Designing a minibinder against a Cry1Ac domain D-VI-related protein

The target is the toxin Cry1Ac domain D-VI-related protein from Enterococcus hirae.

Target sequence: MTVNAAQQVTVSDSTVRNAVEAVNNLFTDNTYTTLSPNTTTETIKEARTLILKAVGKCDIVHLSNLCKKAESLLLESTNSVDSAVLNAVEAVNNLFTDNT

Starting binder sequence: SKVEKVLEDYNALSVTTRKIFLEMMAILARVNIPKYEDIEKKSRDELLKFLSAVLSIVKHNGVGAPVDEAIKDARKEGNKDKLAALEIIKDYLN

Modelled complex:
């Protein structure tokens, strides 16, 4: 059984298990510091879809944050940037002064 | 406007379903998931600004397929709250 940093999430629900596994598979290990060599924009999109299905069944904040971390790490490694989207995302995040 | 329709539909939701909606919107837009209590403090104008920005990103991200898949999943599960939240998003994307 493969588990991640969100081990308090029940793994008996297949929807929750699929989201957890997809997020874990984005990284090489449970430190979530290095992307798996197989991680692409498409595997991140699939993980996000599985997180979307898991909403309401578990606390998805940590999974969502890990998915965003994976995306950030991928962008750094590939030099792939859509500045218009990044600016819009930053603007939304800045509407709530409590975030970093 | 379409964004005002989204806000009206959002305001008709239960607290539980509002939280689901906000999480789904943030996931689809790839933005931070806002704390519900922070959203509840916002004026109507501030909420419209937030929704307008987030929905614009969601539409730009081309998320029709994942939304449709999540709707099918919510229907199969019988989860009325998730379905209600997803249908608001789907209606906006049309």
């Amino acid at each position: 059984m493969t588990v991640n940093a969100a081990q308090q999430v029940t793994v008996s629900d297949s929807t929750v298990r699929n989201a957890v596994e997809a997020v874990n598979n984005l990284f090489t290990d449970n430190t979530y510091t290095t992307l798996s060599p197989n991680t692409t924009t498409e595997t991140i999109k699939e993980a996000r879809t599985l997180i979307l299905k898991a909403v309401g069944k578990c606390d998805i904040v940590h999974l969502s944050n890990l998915c965003k971390k994976a995306e950030s790490l991928l962008l750094e490694s590939t030099n792939s940037v859509d500045s218009a989207v990044l600016n819009a995302v930053e603007a939304v995040n800045n509407l709530f002064t409590d975030n970093t | 406007s379409k964004v005002e329709k989204v806000l009206e539909d959002y305001n008709a939701l239960s607290v539980t379903t509002r939280k689901i909606f906000l999480e789904m919107m943030a996931i689809l837009a790839r933005v931070n998931i806002p704390k519900y209590e922070d959203i509840e403090k916002k004026s109507r104008d501030e909420l419209l600004k937030f929704l307008s920005a987030v929905l614009s990103i969601v539409k730009h991200n081309g998320v029709g397929a994942p939304v449709d898949e999540a709707i099918k999943d919510a229907r199969k599960e019988g989860n009325k709250d998730k379905l209600a939240a997803l249908e608001i998003i789907k209606d906006y994307l049309n």

All structures here are predicted by computer, and each outcome is calculated from the modelled interface rather than measured.

Round 1. The binder's K82, in helix 6, hydrogen-bonds to the backbone of target K53 and lies near target K57. What does the mutation K82Q do? Result: Predicted affinity is much higher than at the start, and this variant becomes the current lead. Q82 bonds to the backbones of both K53 and V55, and binder D73 gains a salt bridge to K53. Removing a positive charge from beside K57 probably relieves repulsion.

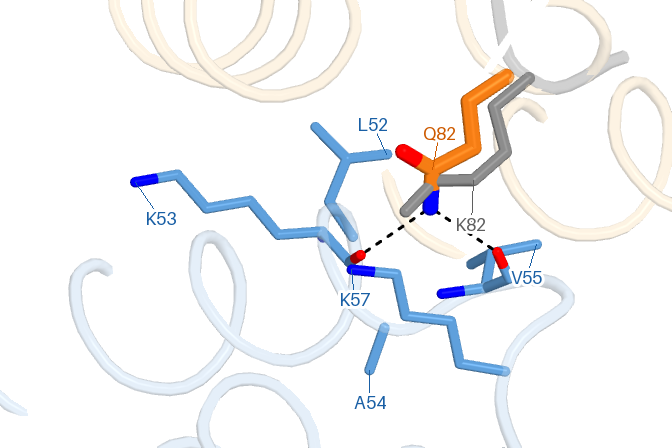
K82Q near target K53, V55 and K57, with the old side chain in gray, the new one in orange and target residues in blue. These views use one predicted model apiece and draw its polar contacts as dashes; the discussion ignores those that don't recur across predictions.

Round 2. In binder helix 5, D73 and E77 form salt bridges with target K53 and K57 respectively, while loop residue N79 grazes K57. What follows from D73I, E77K and N79M? Result: Predicted affinity is much lower, and the lead stands. The variant cannot be placed reliably on the target. Removing two acids and adding a lysine plausibly spoils the charge match with this positive patch.

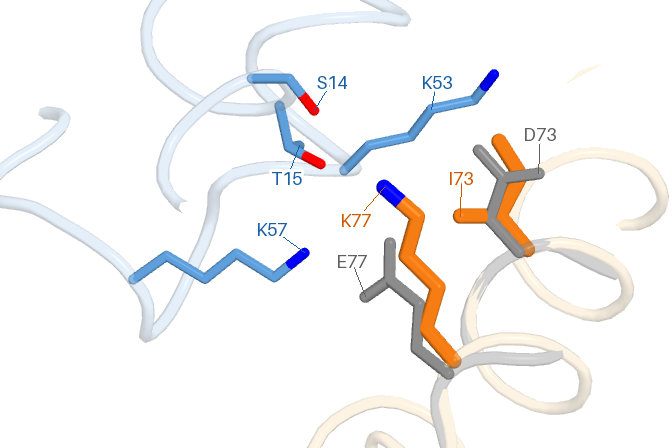
D73I and E77K, overlaid on the lead's pose, with target K53 and K57.

Round 3. The binder's I39, in helix 3, touches target F96. In helix 4, its F50 meets target V92, L95 and F96, and its I57 meets A88 and V89. How do I39V, F50Y and I57L fare? Result: Predicted affinity is higher, and all three enter the lead. Each keeps its partners, and binder V31 gains a backbone hydrogen bond with target K68. The hydrophobic surfaces may fit better, though no single mutation can take the credit.

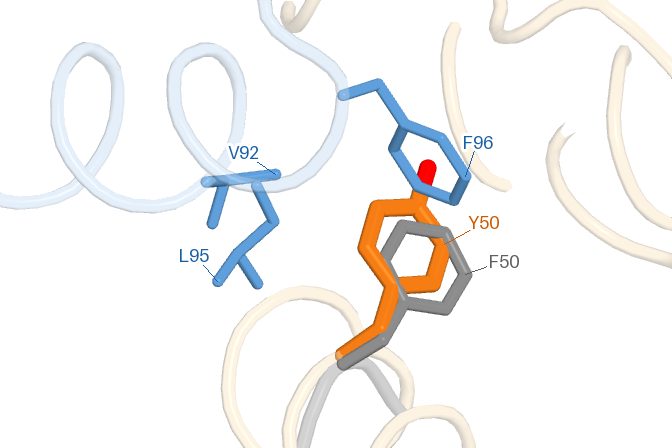
F50Y with target V92, L95 and F96.

Round 4. In the binder loop after helix 2, V31 touches target V89 and V92 and bonds to K68, N32 hydrogen-bonds with target K68 and N93, and P34 rests on target F96. What about V31Y, N32T and P34F? Result: The trio lowers predicted affinity and is set aside. Y31 bonds to N93 and F34 reaches V92, but position 31 loses its K68 bond and T32 loses N93. The larger rings may unsettle a closely fitted loop.

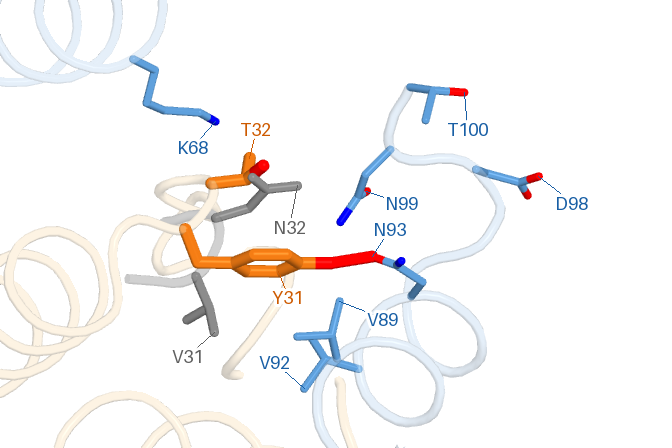
V31Y and N32T with target K68, V89, V92 and N93.

Round 5. The binder's I27, in helix 2, lies against target R48, I51 and I60. Does trimming one carbon with I27V matter? Result: Predicted affinity is about the same, and the lead keeps I27. Valine still meets R48 and I51 but no longer reaches I60, which suggests that this particular contact adds little.

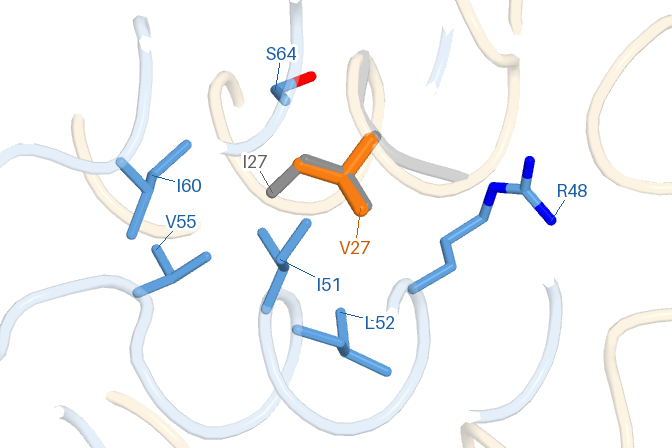
I27V with target R48, I51 and I60.

Round 6. On the same binder helix, M24 sits against target L52 and V55. What happens with M24F? Result: Predicted affinity is far lower, so methionine stays. F24 has the same partners, but binder I27 trades target I60 for L52, binder P66 leaves target T49, and the bond between binder V31 and target K68 disappears. A rigid ring probably displaces its surroundings where a flexible chain could adapt.

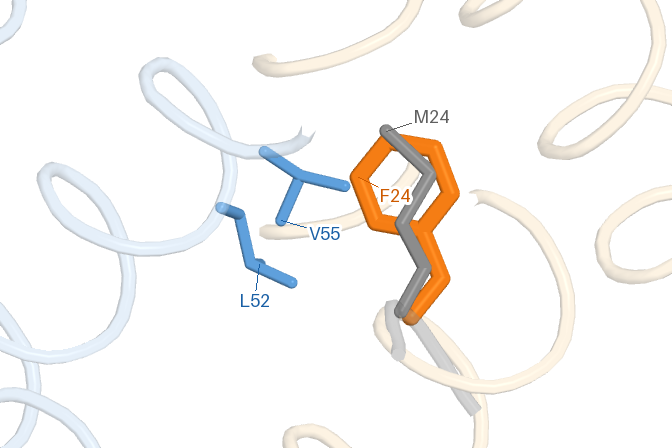
M24F with target L52 and V55.

Round 7. In binder helix 2, E23 touches target V55 and I60, and L28 touches target L52. In helix 5, E69 forms a salt bridge with target K53. Where do E23A, L28R and E69N take the design? Result: They give much lower predicted affinity, and none is kept. A23 hardly reaches its partners, N69 has no stable contact, and R28 brings a charge against hydrophobic L52. Any of these could contribute.

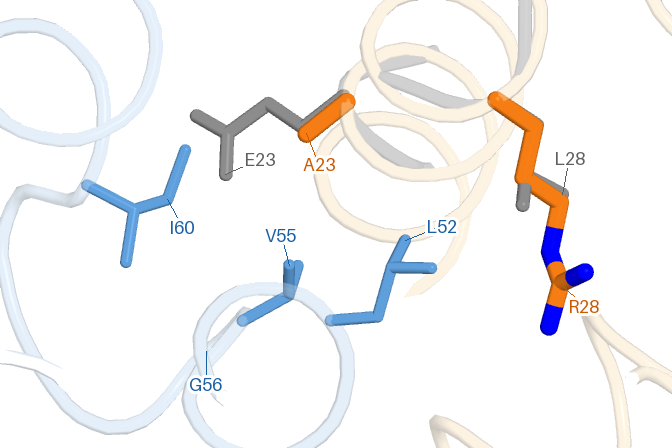
E23A and L28R with target L52, V55 and I60.

Round 8. The binder's Q82 hydrogen-bonds to the backbones of target K53 and V55. What should we expect of Q82M? Result: Predicted affinity is essentially unchanged, and Q82 remains in the lead. Methionine gives up both bonds and leans on K53 instead. Packing may substitute for them, which suggests that round 1 owed more to removing lysine than to adding a hydrogen bond.

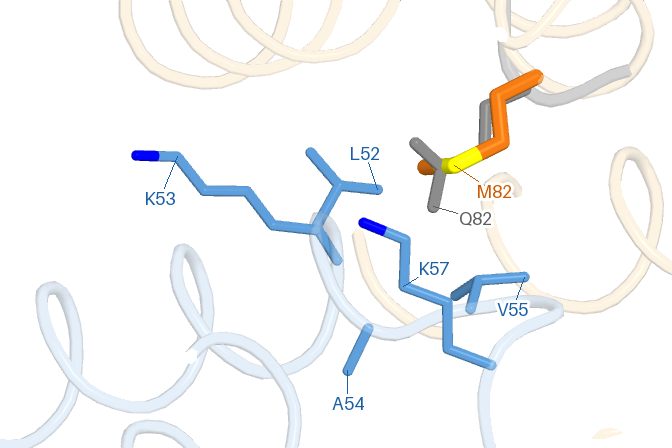
Q82M with target K53, V55 and K57.

Round 9. The binder's F21, in helix 2, has no lasting target contact. Its E23 touches target V55 and I60, and its Y50 touches V92, L95 and F96. How do F21L, E23Q and Y50T compare? Result: With higher predicted affinity, this variant becomes the current lead. L21 stays off the target, Q23 keeps both partners, and T50 loses V92. Binder I33 now reaches target I60 and S64, and binder K42 bonds to the backbone of target F96. A neutral Q23 may suit its hydrophobic neighbours, or a smaller T50 may let the binder settle differently.

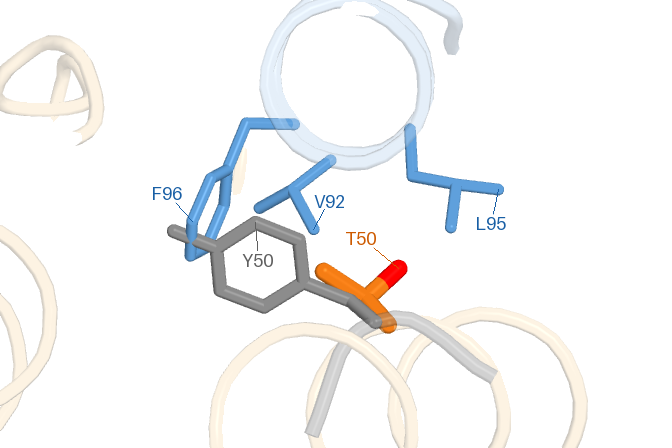
Y50T with target V92, L95 and F96.

Round 10. In helix 2, the binder's I20 contacts target V55 and G56. What comes of moving its branch point with I20L? Result: There is little change in predicted affinity, and I20 is retained. L20 keeps only V55, while binder L86 picks up target L52. The site seems to accept either aliphatic shape.

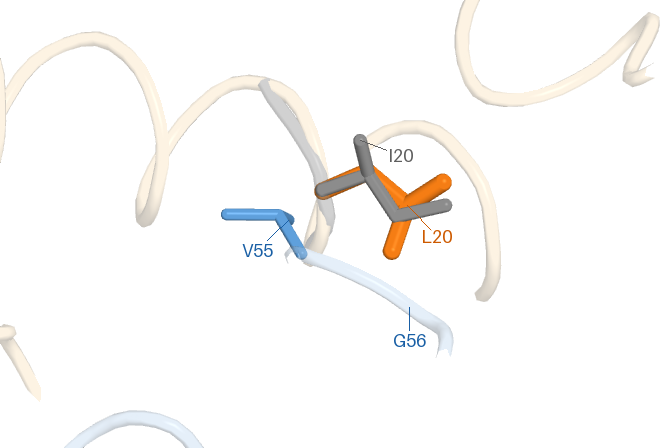
I20L with target V55 and G56.

Round 11. The binder's K41, in helix 3, touches target N99. In helix 4, its E46 skims target T100 and its K49 rests on L95. What do K41S, E46Y and K49M bring? Result: Predicted affinity is much lower, leaving the lead unchanged. Y46 lies against L95 and bonds to its backbone, but S41 and M49 make no steady contact, and binder K42 loses its bonds to the L95 and F96 backbones. These losses apparently outweigh the tyrosine's new contacts.

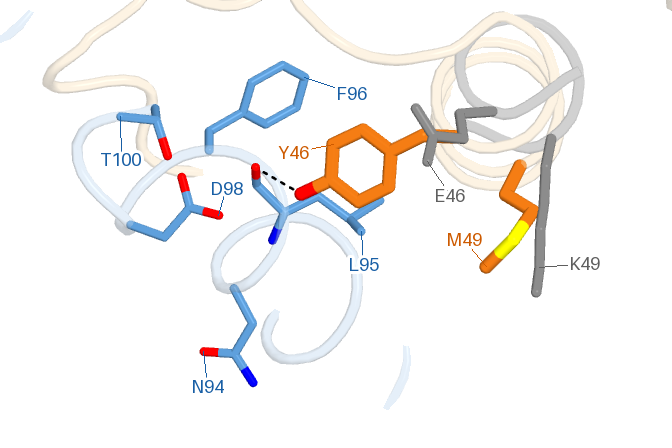
E46Y and K49M with target L95, F96 and T100.

Round 12. The binder's L57 touches target A88, V89 and V92, its E77 pairs with K57, and its Q82 bonds to the K53 and V55 backbones. What is the effect of L57P, E77Q and Q82M? Result: The set is dropped, as predicted affinity is far lower. P57 loses the hydrophobic contacts, Q77 makes a hydrogen bond in place of the salt bridge, and M82 touches K53. Since Q82M alone was tolerated earlier, the likelier causes are a proline distorting helix 4 and the missing charge pair.

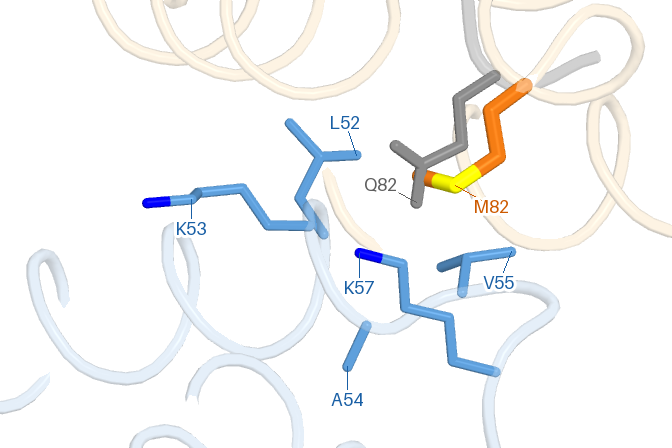
Q82M beside target K53, V55 and K57.

Round 13. The binder's Q23 lies against target V55 and I60. How does Q23L perform? Result: Predicted affinity is much lower, and glutamine stays. L23 touches only V55, binder I33 also loses I60, and binder K42 loses its bond to target F96. Glutamate and glutamine both span V55 and I60, so reach and shape may matter more here than hydrophobicity.

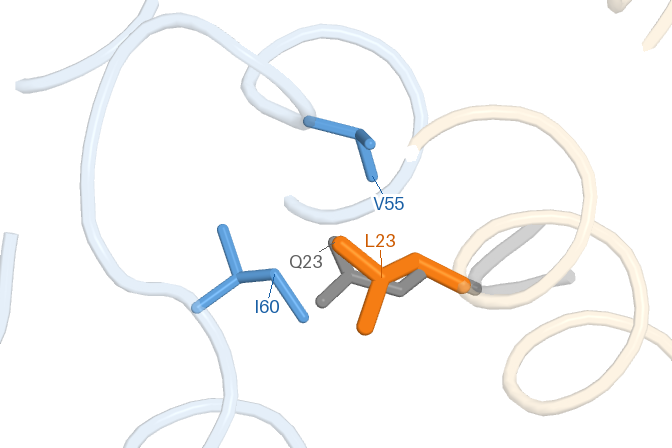
Q23L with target V55 and I60.

Round 14. In helix 3, the binder's D38 only brushes target F96, T97 and N99. What does D38R do? Result: It makes predicted affinity far lower and is not adopted. No dependable binding arrangement emerges. The slight contacts of D38 do not explain this, though arginine's bulk or opposite charge might disturb the binder around target F96.

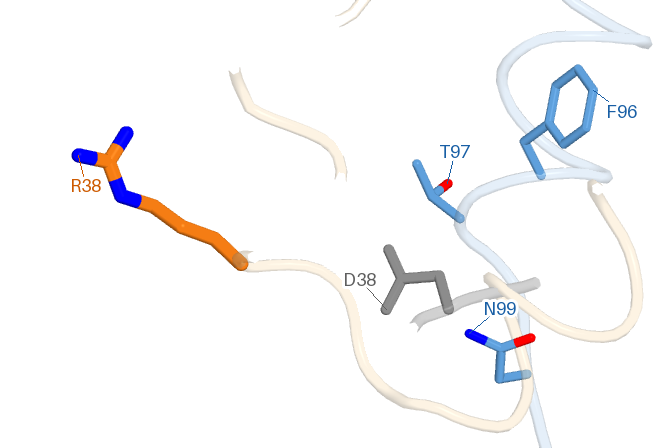
D38R, overlaid on the lead's pose, with target F96, T97 and N99.

Round 15. The binder's I27 touches target R48, I51 and I60, its N32 bonds with K68 and N93, and its T50 touches L95 and F96. What if we combine I27V, N32E and T50Y? Result: Predicted affinity is lower, and the current lead holds. V27 loses I60, E32 loses the K68 bond, and Y50 regains V92, while binder K42 loses its bonds to target F96 and D98. I27V alone made little difference earlier, so position 32, position 50 or both probably carry the cost.

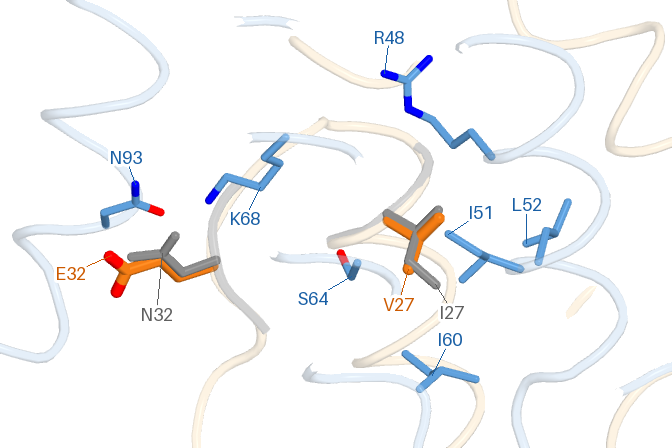
I27V and N32E with target R48, I51, I60, K68 and N93.

Round 16. The binder's loop residue R30 forms a salt bridge with target E71 while lying against the like-charged R48. Its neighbour V31 touches target V89 and V92, and P34 touches target F96. How do R30Q, V31N and P34S turn out? Result: Predicted affinity is much lower, and none goes forward. The binder shifts on the target: Q30 keeps only R48, N31 turns to N93, and S34 has no stable partner. Losing the salt bridge and hydrophobic packing probably outweighs any relief from repulsion.

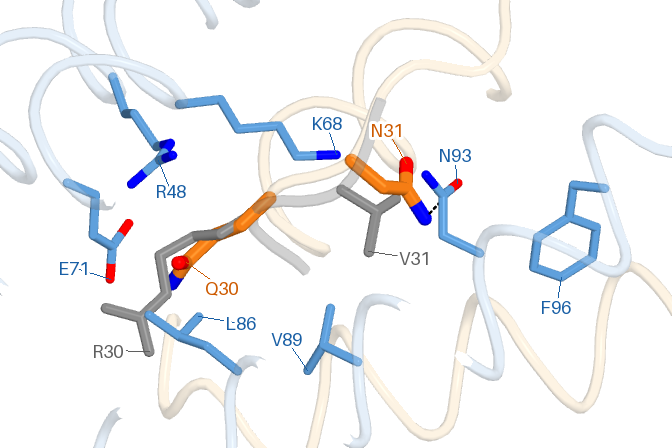
V31N and R30Q with target R48, E71, V89 and N93.

Round 17. The binder's Q82 still bonds to the backbones of target K53 and V55. What happens with Q82F? Result: Phenylalanine gives far lower predicted affinity, so Q82 stays. The ring lies on target V55, G56 and K57, and binder I20 loses G56. Methionine gave up the same hydrogen bonds without penalty, so the ring's bulk and rigidity are the likelier problem.

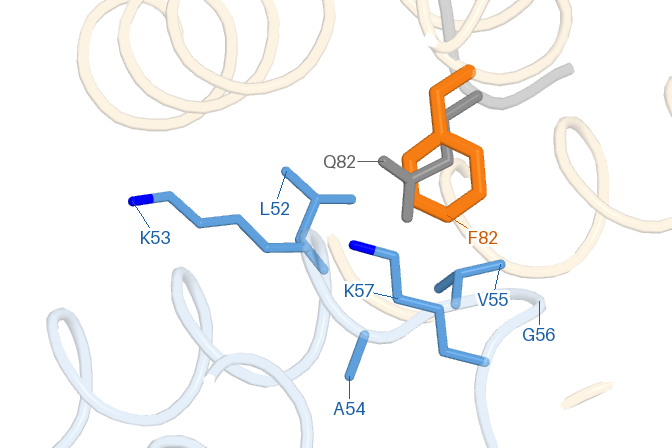
Q82F with target K53, V55, G56 and K57.

Round 18. The binder's D38 lightly touches target F96, T97 and N99, its E46 grazes T100, and its D73 forms a salt bridge with K53. What follows from D38Q, E46L and D73P? Result: Predicted affinity is much lower, and the lead is unchanged. The variant's position on the target is too uncertain to assign contacts. Proline removes an acid and may distort helix 5, but round 14 makes the loss of D38 a suspect too.

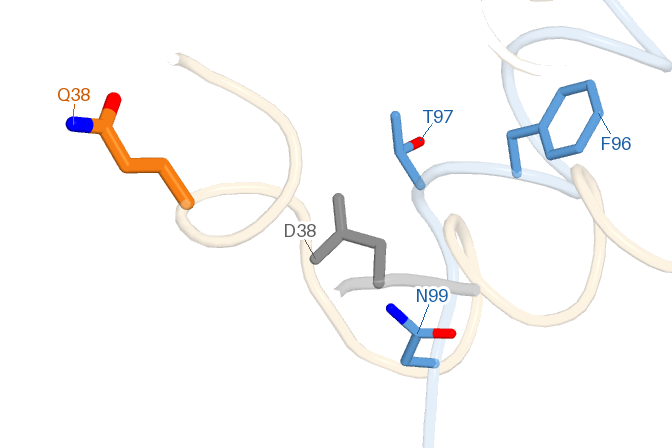
D38Q, overlaid on the lead's pose, with target F96, T97 and N99.

Round 19. The binder's loop residue P34 rests on target F96. What does P34S do alone? Result: Predicted affinity is far lower, and proline is retained. S34 makes no steady contact, and binder V31, N32 and K42 lose interactions with target V89, K68 and F96 respectively. Proline probably both covers the aromatic ring and holds the loop in shape.

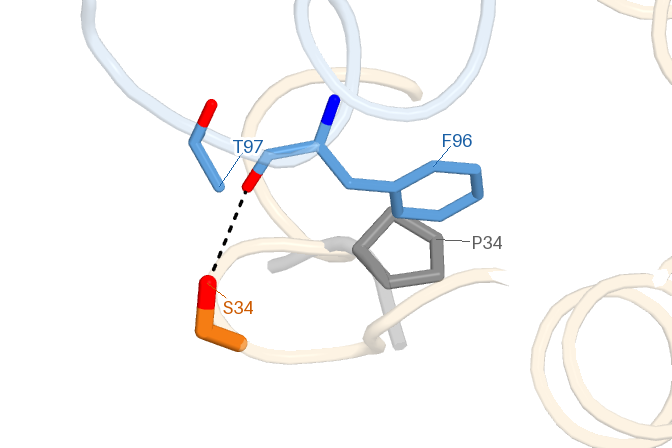
P34S with target F96 and T97, the earlier binder overlaid on the variant's pose.

The best design overall is the lead from round 9, with much higher predicted affinity than the start. It differs from the start by F21L, E23Q, I39V, F50T, I57L and K82Q.

Final binder sequence: SKVEKVLEDYNALSVTTRKILLQMMAILARVNIPKYEDVEKKSRDELLKTLSAVLSLVKHNGVGAPVDEAIKDARKEGNKDQLAALEIIKDYLN

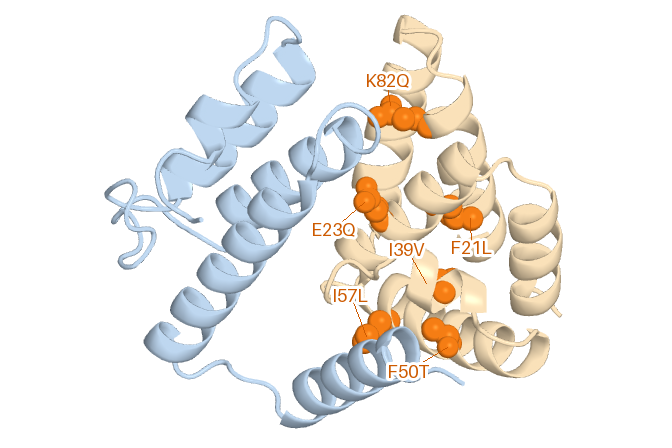
The whole final complex, with the target in pale blue, the binder in pale orange and side chains that differ from the start as orange spheres.

What, then, does this target want? Around target K53 and K57, the predictions favor a neutral, flexible side chain at binder position 82, either glutamine or methionine. They also appear to favor acids at binder positions 69, 73 and 77, although these change only alongside other mutations. Against target L52, V55 and I60, they favor aliphatic residues at binder positions 20, 27 and 28, methionine over phenylalanine at 24, and glutamine over leucine at 23.

Along the target stretch from A88 to F96, the favored binder packs with V31, P34, V39, T50, V54 and L57, and P34 has the most direct support. Polar contacts complete the modelled interface: binder R30 pairs with target E71, binder N32 bonds with target K68 and N93, and binder K42 bonds to the target backbone around F96.

In the binder, the predictions argue against lysine at 82, phenylalanine at 24 or 82, serine at 34 and arginine at 38. Less directly, they also discourage prolines at helical positions 57 and 73, and bulky substitutions in the loop after helix 2.